Student: The target is a DUF4440 domain-containing protein from Leifsonia xyli.

Target sequence: MTDLAALHPAWAERFNAGDLDGMLRLYEHGAVFLPEPGRPVAGSGLRGALQEFIDLGVPVRVTVRHTARVGEIGLIVADWRLDGTRADGESVSMAGSASDVARLHPGHGWRFVIDNAFGTA

Starting binder: NSEDEDEDEAEEIKQELKRTIDIFKAFEEELRSGDPDDIEFYFNDDDDDDDEDDAKAILKFVEQIFEQQYKQVKKNLKEIEKELEQ

Co-folded model of the target and the binder:
Amino acid sequence: MTDLAALHPAWAERFNAGDLDGMLRLYEHGAVFLPEPGRPVAGSGLRGALQEFIDLGVPVRVTVRHTARVGEIGLIVADWRLDGTRADGESVSMAGSASDVARLHPGHGWRFVIDNAFGTA
Amino acid sequence: NSEDEDEDEAEEIKQELKRTIDIFKAFEEELRSGDPDDIEFYFNDDDDDDDEDDAKAILKFVEQIFEQQYKQVKKNLKEIEKELEQ
Repeated sequence: MTDLAALHPAWAERFNAGDLDGMLRLYEHGAVFLPEPGRPVAGSGLRGALQEFIDLGVPVRVTVRHTARVGEIGLIVADWRLDGTRADGESVSMAGSASDVARLHPGHGWRFVIDNAFGTA
Repeated sequence: NSEDEDEDEAEEIKQELKRTIDIFKAFEEELRSGDPDDIEFYFNDDDDDDDEDDAKAILKFVEQIFEQQYKQVKKNLKEIEKELEQ
């Protein structure tokens, strides 16, 4: 069974590989993504928002700060940074601290319920 | 229907936020009624400071972040409900 703390490392690996379908498998059906405060997206919007971040063309680093698990529900605090130079020479530097909620799915492991990229102020 | 995509997306987000609130209520119930020893923590810090007081501080921090997240989700739900009513 995959550890709760393994979600973000897997997310980062798949993001850096441009593997959108692999990233989507880390989300449960109906999960909500907040790529910025006040802008929740789901379904095709979630897929689109993830692709937009991949299309920046710069790598992500993610560090899991804390997790807390009670039963089949987990909370993750993770620090992330997108940092690099795009193919056109433009610099990207974005960072945040996520507060994410995940649920354990029998046979599938942990998956995000809500991915709140700026959830930790 | 492509003309209704924005309204369909907003309605979908509304339903998913309501579902997320139900998950948050289940988590809060487990925290309130559960044995504190049943809470599993992962502490990903290379600092050798593994004091028991640090574990309590981390729990308190996690509970505060959970409440912040819950408030944000409720606020987002209220905002999208307002948009759908216009």

Tutor: All the structures and binding effects we discuss come from computation, not from experiments.

Student: The first step is E16K+N76H. Binder E16 in helix 1 rests on target G30, and N76 in helix 2 on target P40. What happens?

Tutor: The pair is predicted to be neutral, so the starting design stays. K16 adds target V32 to its contacts and H76 adds L34 and G38, but touching more residues brings no evident benefit here.

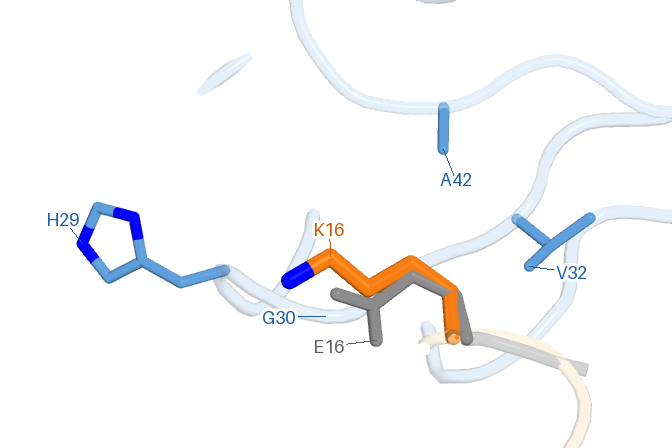
E16K beside target G30 and V32, with the old side chain gray, the new one orange and target residues blue. Dashes in these pictures mark polar contacts in a single prediction; the text counts only contacts that most of the models share.

Student: What about A26P+F66H? Binder A26 only grazes target I73, and F66 grazes target L75.

Tutor: This is predicted to be severely damaging, and the binder can no longer be placed reliably. Proline probably disrupts helix 1, and histidine may be too polar to replace F66, though their effects cannot be separated.

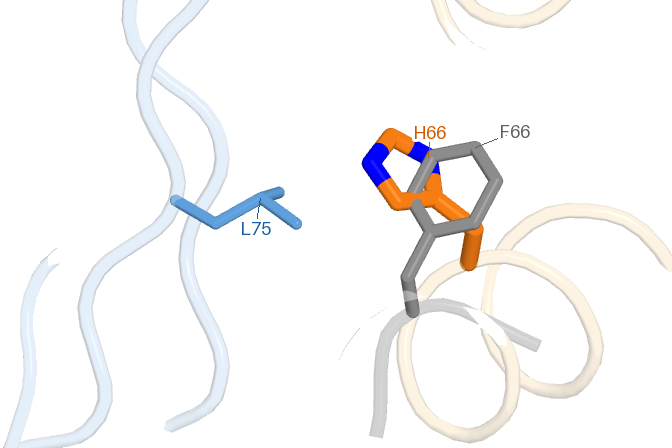
Binder mutation F66H near target L75.

Student: Next is E40W, in the binder's strand. E40 lies against target R69, and their backbones form a hydrogen bond.

Tutor: The variant is predicted to bind more weakly, with an uncertain binding position. Tryptophan could in principle make the same backbone bond, so its bulk, or the loss of a negative charge beside arginine, may be responsible.

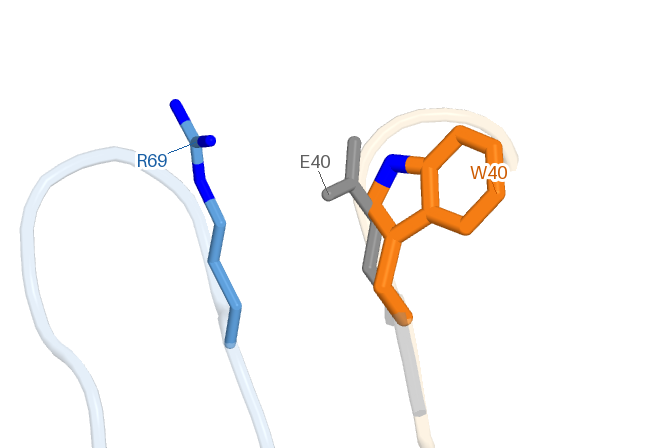
E40W beside target R69.

Student: And R19H+Q72I? Binder R19 forms a salt bridge with target E28 but sits near the like-charged R103. Q72 hydrogen-bonds to target N116.

Tutor: The combination is predicted to be tolerated, without a gain, and is not kept. H19 gives up the salt bridge and hydrogen-bonds to R103, while I72 only brushes target L34, N116 and G119. Relief of charge repulsion may offset the lost bonds.

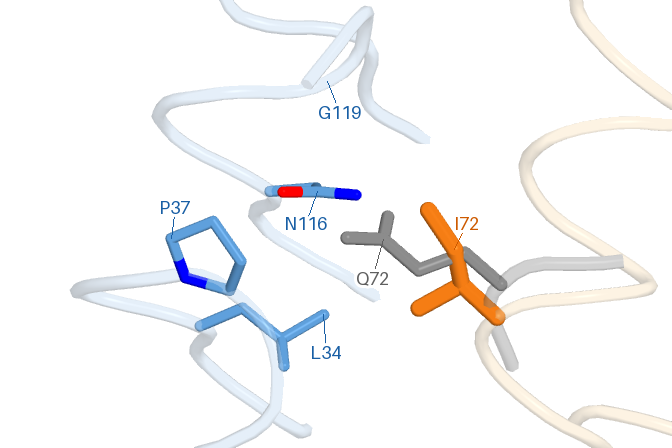
Q72I among target L34, N116 and G119.

Student: How does T20V fare? Binder T20, in helix 1, sits against target I114.

Tutor: It is computed to be favorable and gives the best design so far. V20 contacts both V113 and I114 on the target. Valine has nearly the shape of threonine, with a methyl replacing the hydroxyl, so it probably suits this nonpolar patch without needing more room.

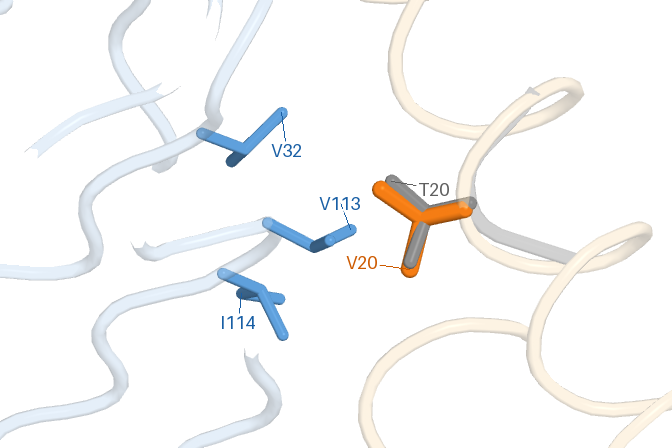
T20V near target V32, V113 and I114.

Student: On that background comes F24L+Q72I. Binder F24 contacts target V101 and I114, and Q72 has its hydrogen bond to N116.

Tutor: Together they are predicted to be advantageous, and both carry forward. L24 only lightly touches target L75 and V101, I72 meets G119, and binder Q69 shifts its packing from N116 to V101. A smaller residue at 24 may let the helices settle better, but neither mutation appears alone, so the credit is unresolved.

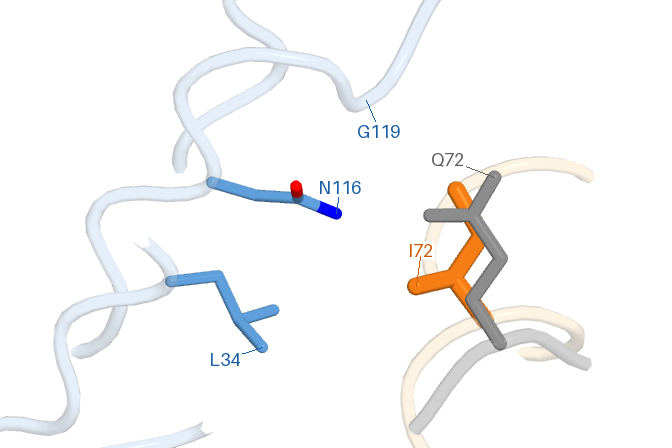
Q72I with target L34, N116 and G119.

Student: Now I58E+Q69L, both in helix 2. Binder I58 has no persistent partner on the target at this point, while Q69 contacts target V101 and hydrogen-bonds to the backbone of S99.

Tutor: The result is predicted to bind more tightly and becomes the best design so far. E58 lies against target H66 and hydrogen-bonds to it, and L69 contacts target I114 and N116. Plausibly glutamate supplies a polar partner for the histidine while leucine extends the nonpolar packing near binder V20. Either or both could matter.

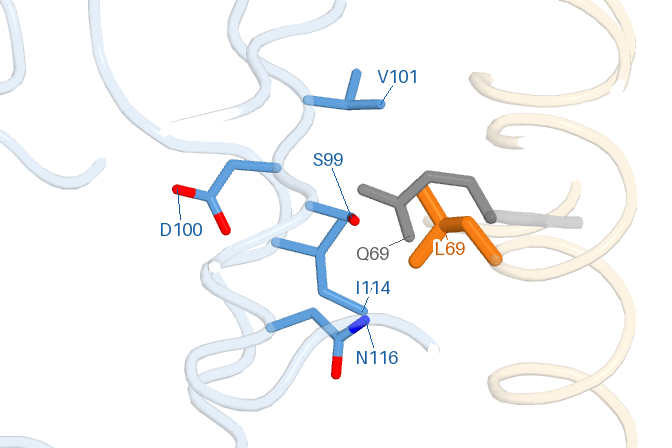
Q69L among target S99, V101, I114 and N116.

Student: What does R19Q+I39E do? Besides its salt bridge with target E28, binder R19 now hydrogen-bonds to the backbone of target H29 and G30. I39, in a loop, rests on target V70.

Tutor: That is computed to be strongly unfavorable. Neither new residue holds a lasting contact, and binder V20 and L24 lose packing too. Glutamine probably cannot replace arginine's polar network, and glutamate is a poor match for valine. Since an earlier variant tolerates H19, I would not blame the loss of arginine alone.

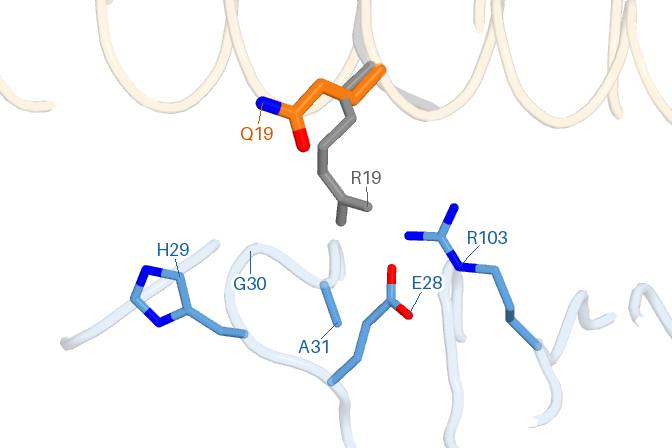
R19Q near target E28, H29, G30 and R103.

Student: Then E58F, changing the binder glutamate that lies against target H66 and hydrogen-bonds to it?

Tutor: The prediction is that it is deleterious. F58 still touches H66 but cannot make the hydrogen bond, and the contact between binder F66 and target L75 is among those lost. This suggests that a polar partner serves the histidine better than an aromatic ring at this position.

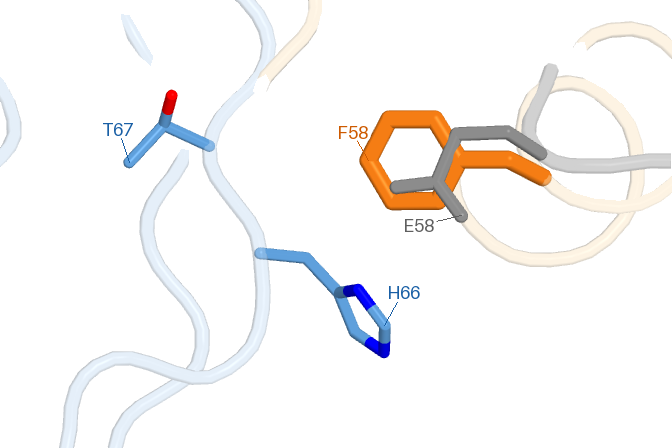
E58F beside target H66 and T67.

Student: What about I23V? Binder I23, in helix 1, nestles against target I73, R103 and V113.

Tutor: Valine is predicted to be neutral there, and I23 stays. V23 keeps the same partners, so a slightly smaller branched hydrophobic side chain seems sufficient.

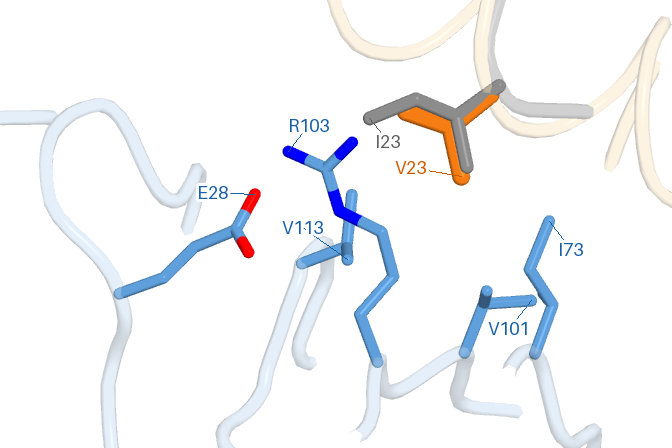
I23V among target I73, R103 and V113.

Student: Next is E58A+N76Q. Binder E58 has its hydrogen bond to target H66, and N76 rests on target P40.

Tutor: Weaker binding is predicted. A58 falls out of regular contact with the target, while Q76 touches G38 as well as P40. Losing the bond to H66 is a likely cause, consistent with E58F, although N76Q may contribute.

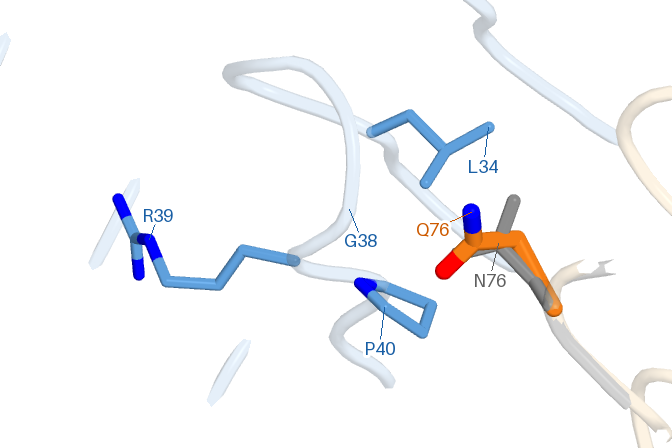
N76Q beside target G38 and P40.

Student: And I23E, at the binder position surrounded by target I73, R103 and V113?

Tutor: It is predicted to be highly damaging. E23 makes a salt bridge with R103 but loses I73 and V113, and binder R19 loses its hydrogen bonds to the target backbone. The new ion pair apparently cannot pay for putting a charge in a largely nonpolar site, where valine fits adequately.

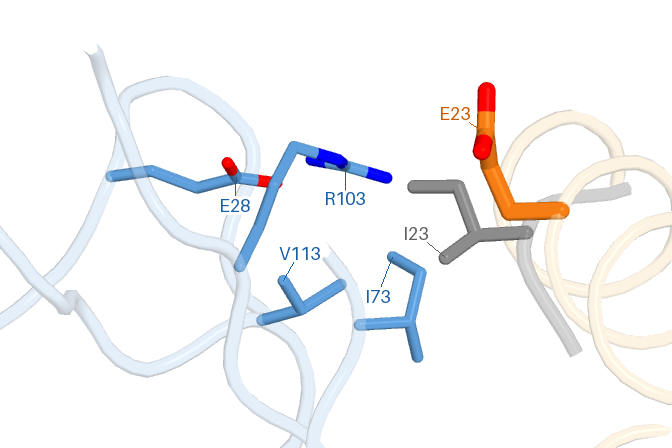
I23E near target E28, I73, R103 and V113.

Student: How about Y42S in the binder's strand? Y42 lies over target V64 and T67 and shares a backbone hydrogen bond with T67.

Tutor: The change is predicted to be tolerated, with no improvement, so it is set aside. S42 loses the ring's packing but preserves the backbone bond. Strand pairing seems to be what counts at this position.

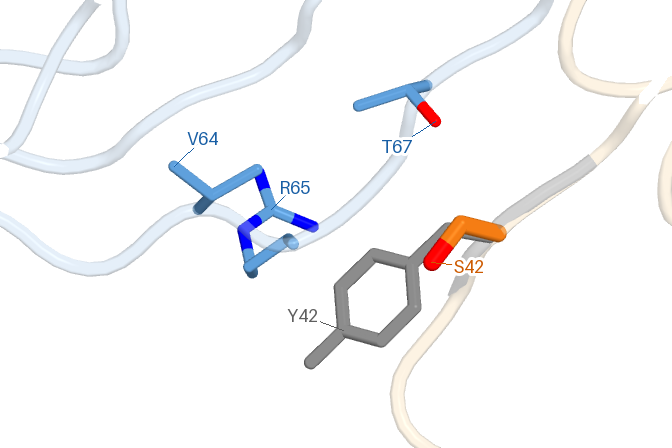
Y42S beside target V64 and T67.

Student: What of E12H? Binder E12, in helix 1, only skims target A42 and G43.

Tutor: It too is predicted to be neutral and is not adopted. H12 skims the same residues, so this position is probably too peripheral for the swap to matter.

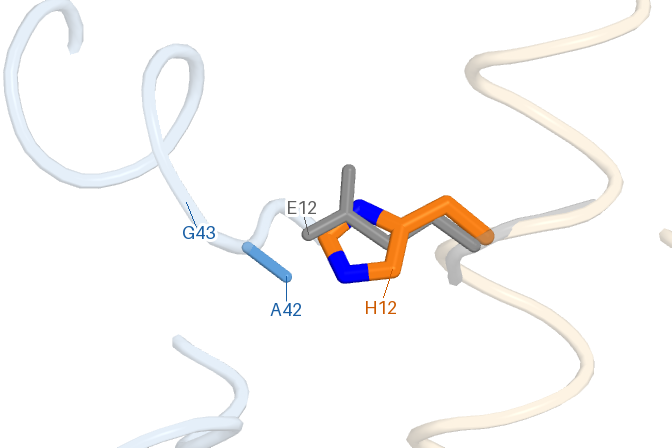
E12H near target A42 and G43.

Student: Now E16I, where the binder's glutamate rests on target G30.

Tutor: This is computed to be unfavorable. I16 still touches G30, but binder R19 loses its bond to the backbone of target H29, and V20 loses target V32. Given that an earlier variant tolerates lysine, negative charge seems unnecessary. A branched nonpolar side chain may simply fit less well than a long, flexible polar one.

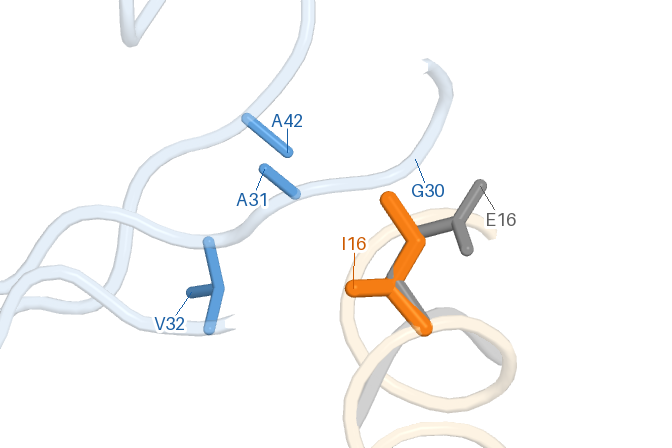
E16I with target G30, A31 and V32.

Student: What happens with Y42S+F43N? Binder Y42 covers target V64 and T67 and pairs with the T67 backbone, while F43 leans on target H66.

Tutor: Predicted binding is about unchanged, and the best design so far stands. S42 keeps the backbone pairing and adds hydrogen bonds to T67, whereas N43 only brushes target R65 and H66. Binder N44 also loses its backbone bond to R65. Gains and losses may balance, and neither ring appears essential.

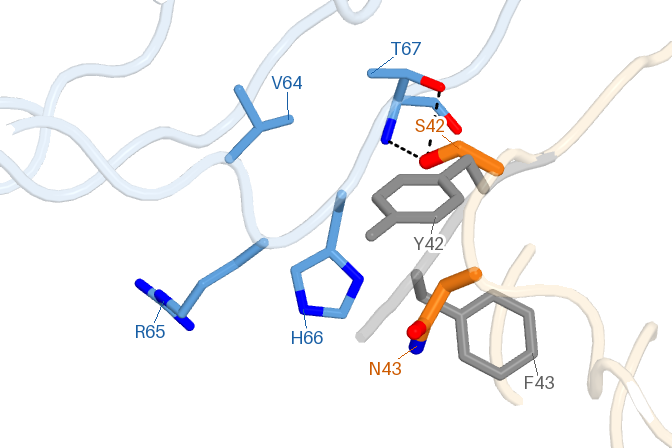
Y42S+F43N alongside target V64, R65, H66 and T67.

Student: And E58G+I65H? Binder E58 hydrogen-bonds to target H66, and I65, also in helix 2, sits against target L75 and V77.

Tutor: The pair is predicted to be deleterious. G58 has no lasting target contact, and binder H65 keeps V77 but loses L75. Glycine removes the hydrogen bond and may loosen the helix, while histidine brings polarity to a hydrophobic surface. Either could explain the decline.

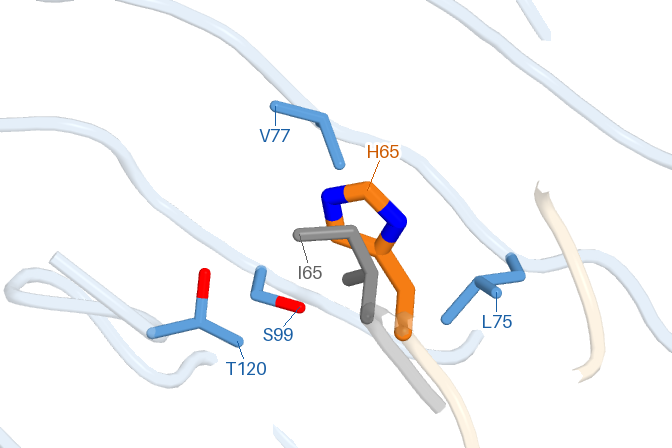
I65H near target L75 and V77.

Student: Which design is best overall, and what does this target want from a binder?

Tutor: The best carries T20V+F24L+I58E+Q69L+Q72I. It has a confidently modelled interface and is predicted to bind much more tightly than the start.

Its sequence is: NSEDEDEDEAEEIKQELKRVIDILKAFEEELRSGDPDDIEFYFNDDDDDDDEDDAKAELKFVEQIFEQLYKIVKKNLKEIEKELEQ

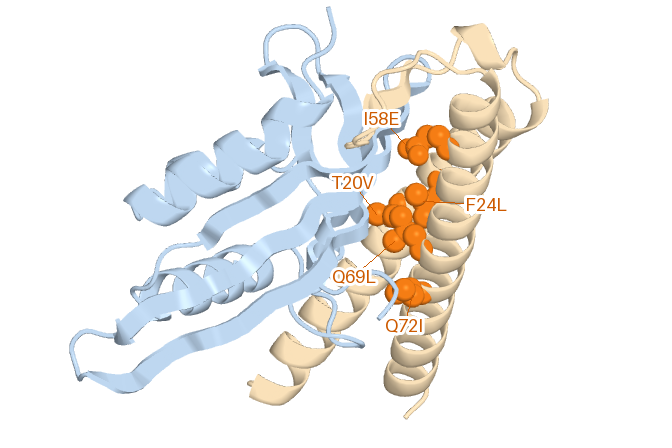
The whole final complex, with the target pale blue, the binder pale orange and side chains that differ from the start as orange spheres.

Tutor: The predictions favor hydrophobic side chains from both binder helices against the target's strands. The clearest cases are valine at binder position 20, facing target V113 and I114, and isoleucine or valine at 23, facing I73 and V113. Binder L24, L69 and I72 are favored only as parts of paired mutations. In the model, binder F27, I39, I65 and F66 cover the nonpolar surface formed by target V70, I73, L75 and V77.

Around that core, the predictions favor specific polar contacts: binder E58 with target H66, and the binder's strand paired through its backbone with target T67 and R69. Binder R19 bonds to target E28 and the neighboring backbone, though a variant with histidine there is tolerated. Binder positions 12, 42 and 43 allow some freedom.

The predictions argue against glutamate at binder position 23, even with a salt bridge on offer, and against isoleucine at 16, tryptophan at 40 or removing the hydrogen-bonding side chain at 58. On the less direct evidence of paired mutations, they also discourage proline or glycine within the helices and polar replacements at 39, 65 and 66.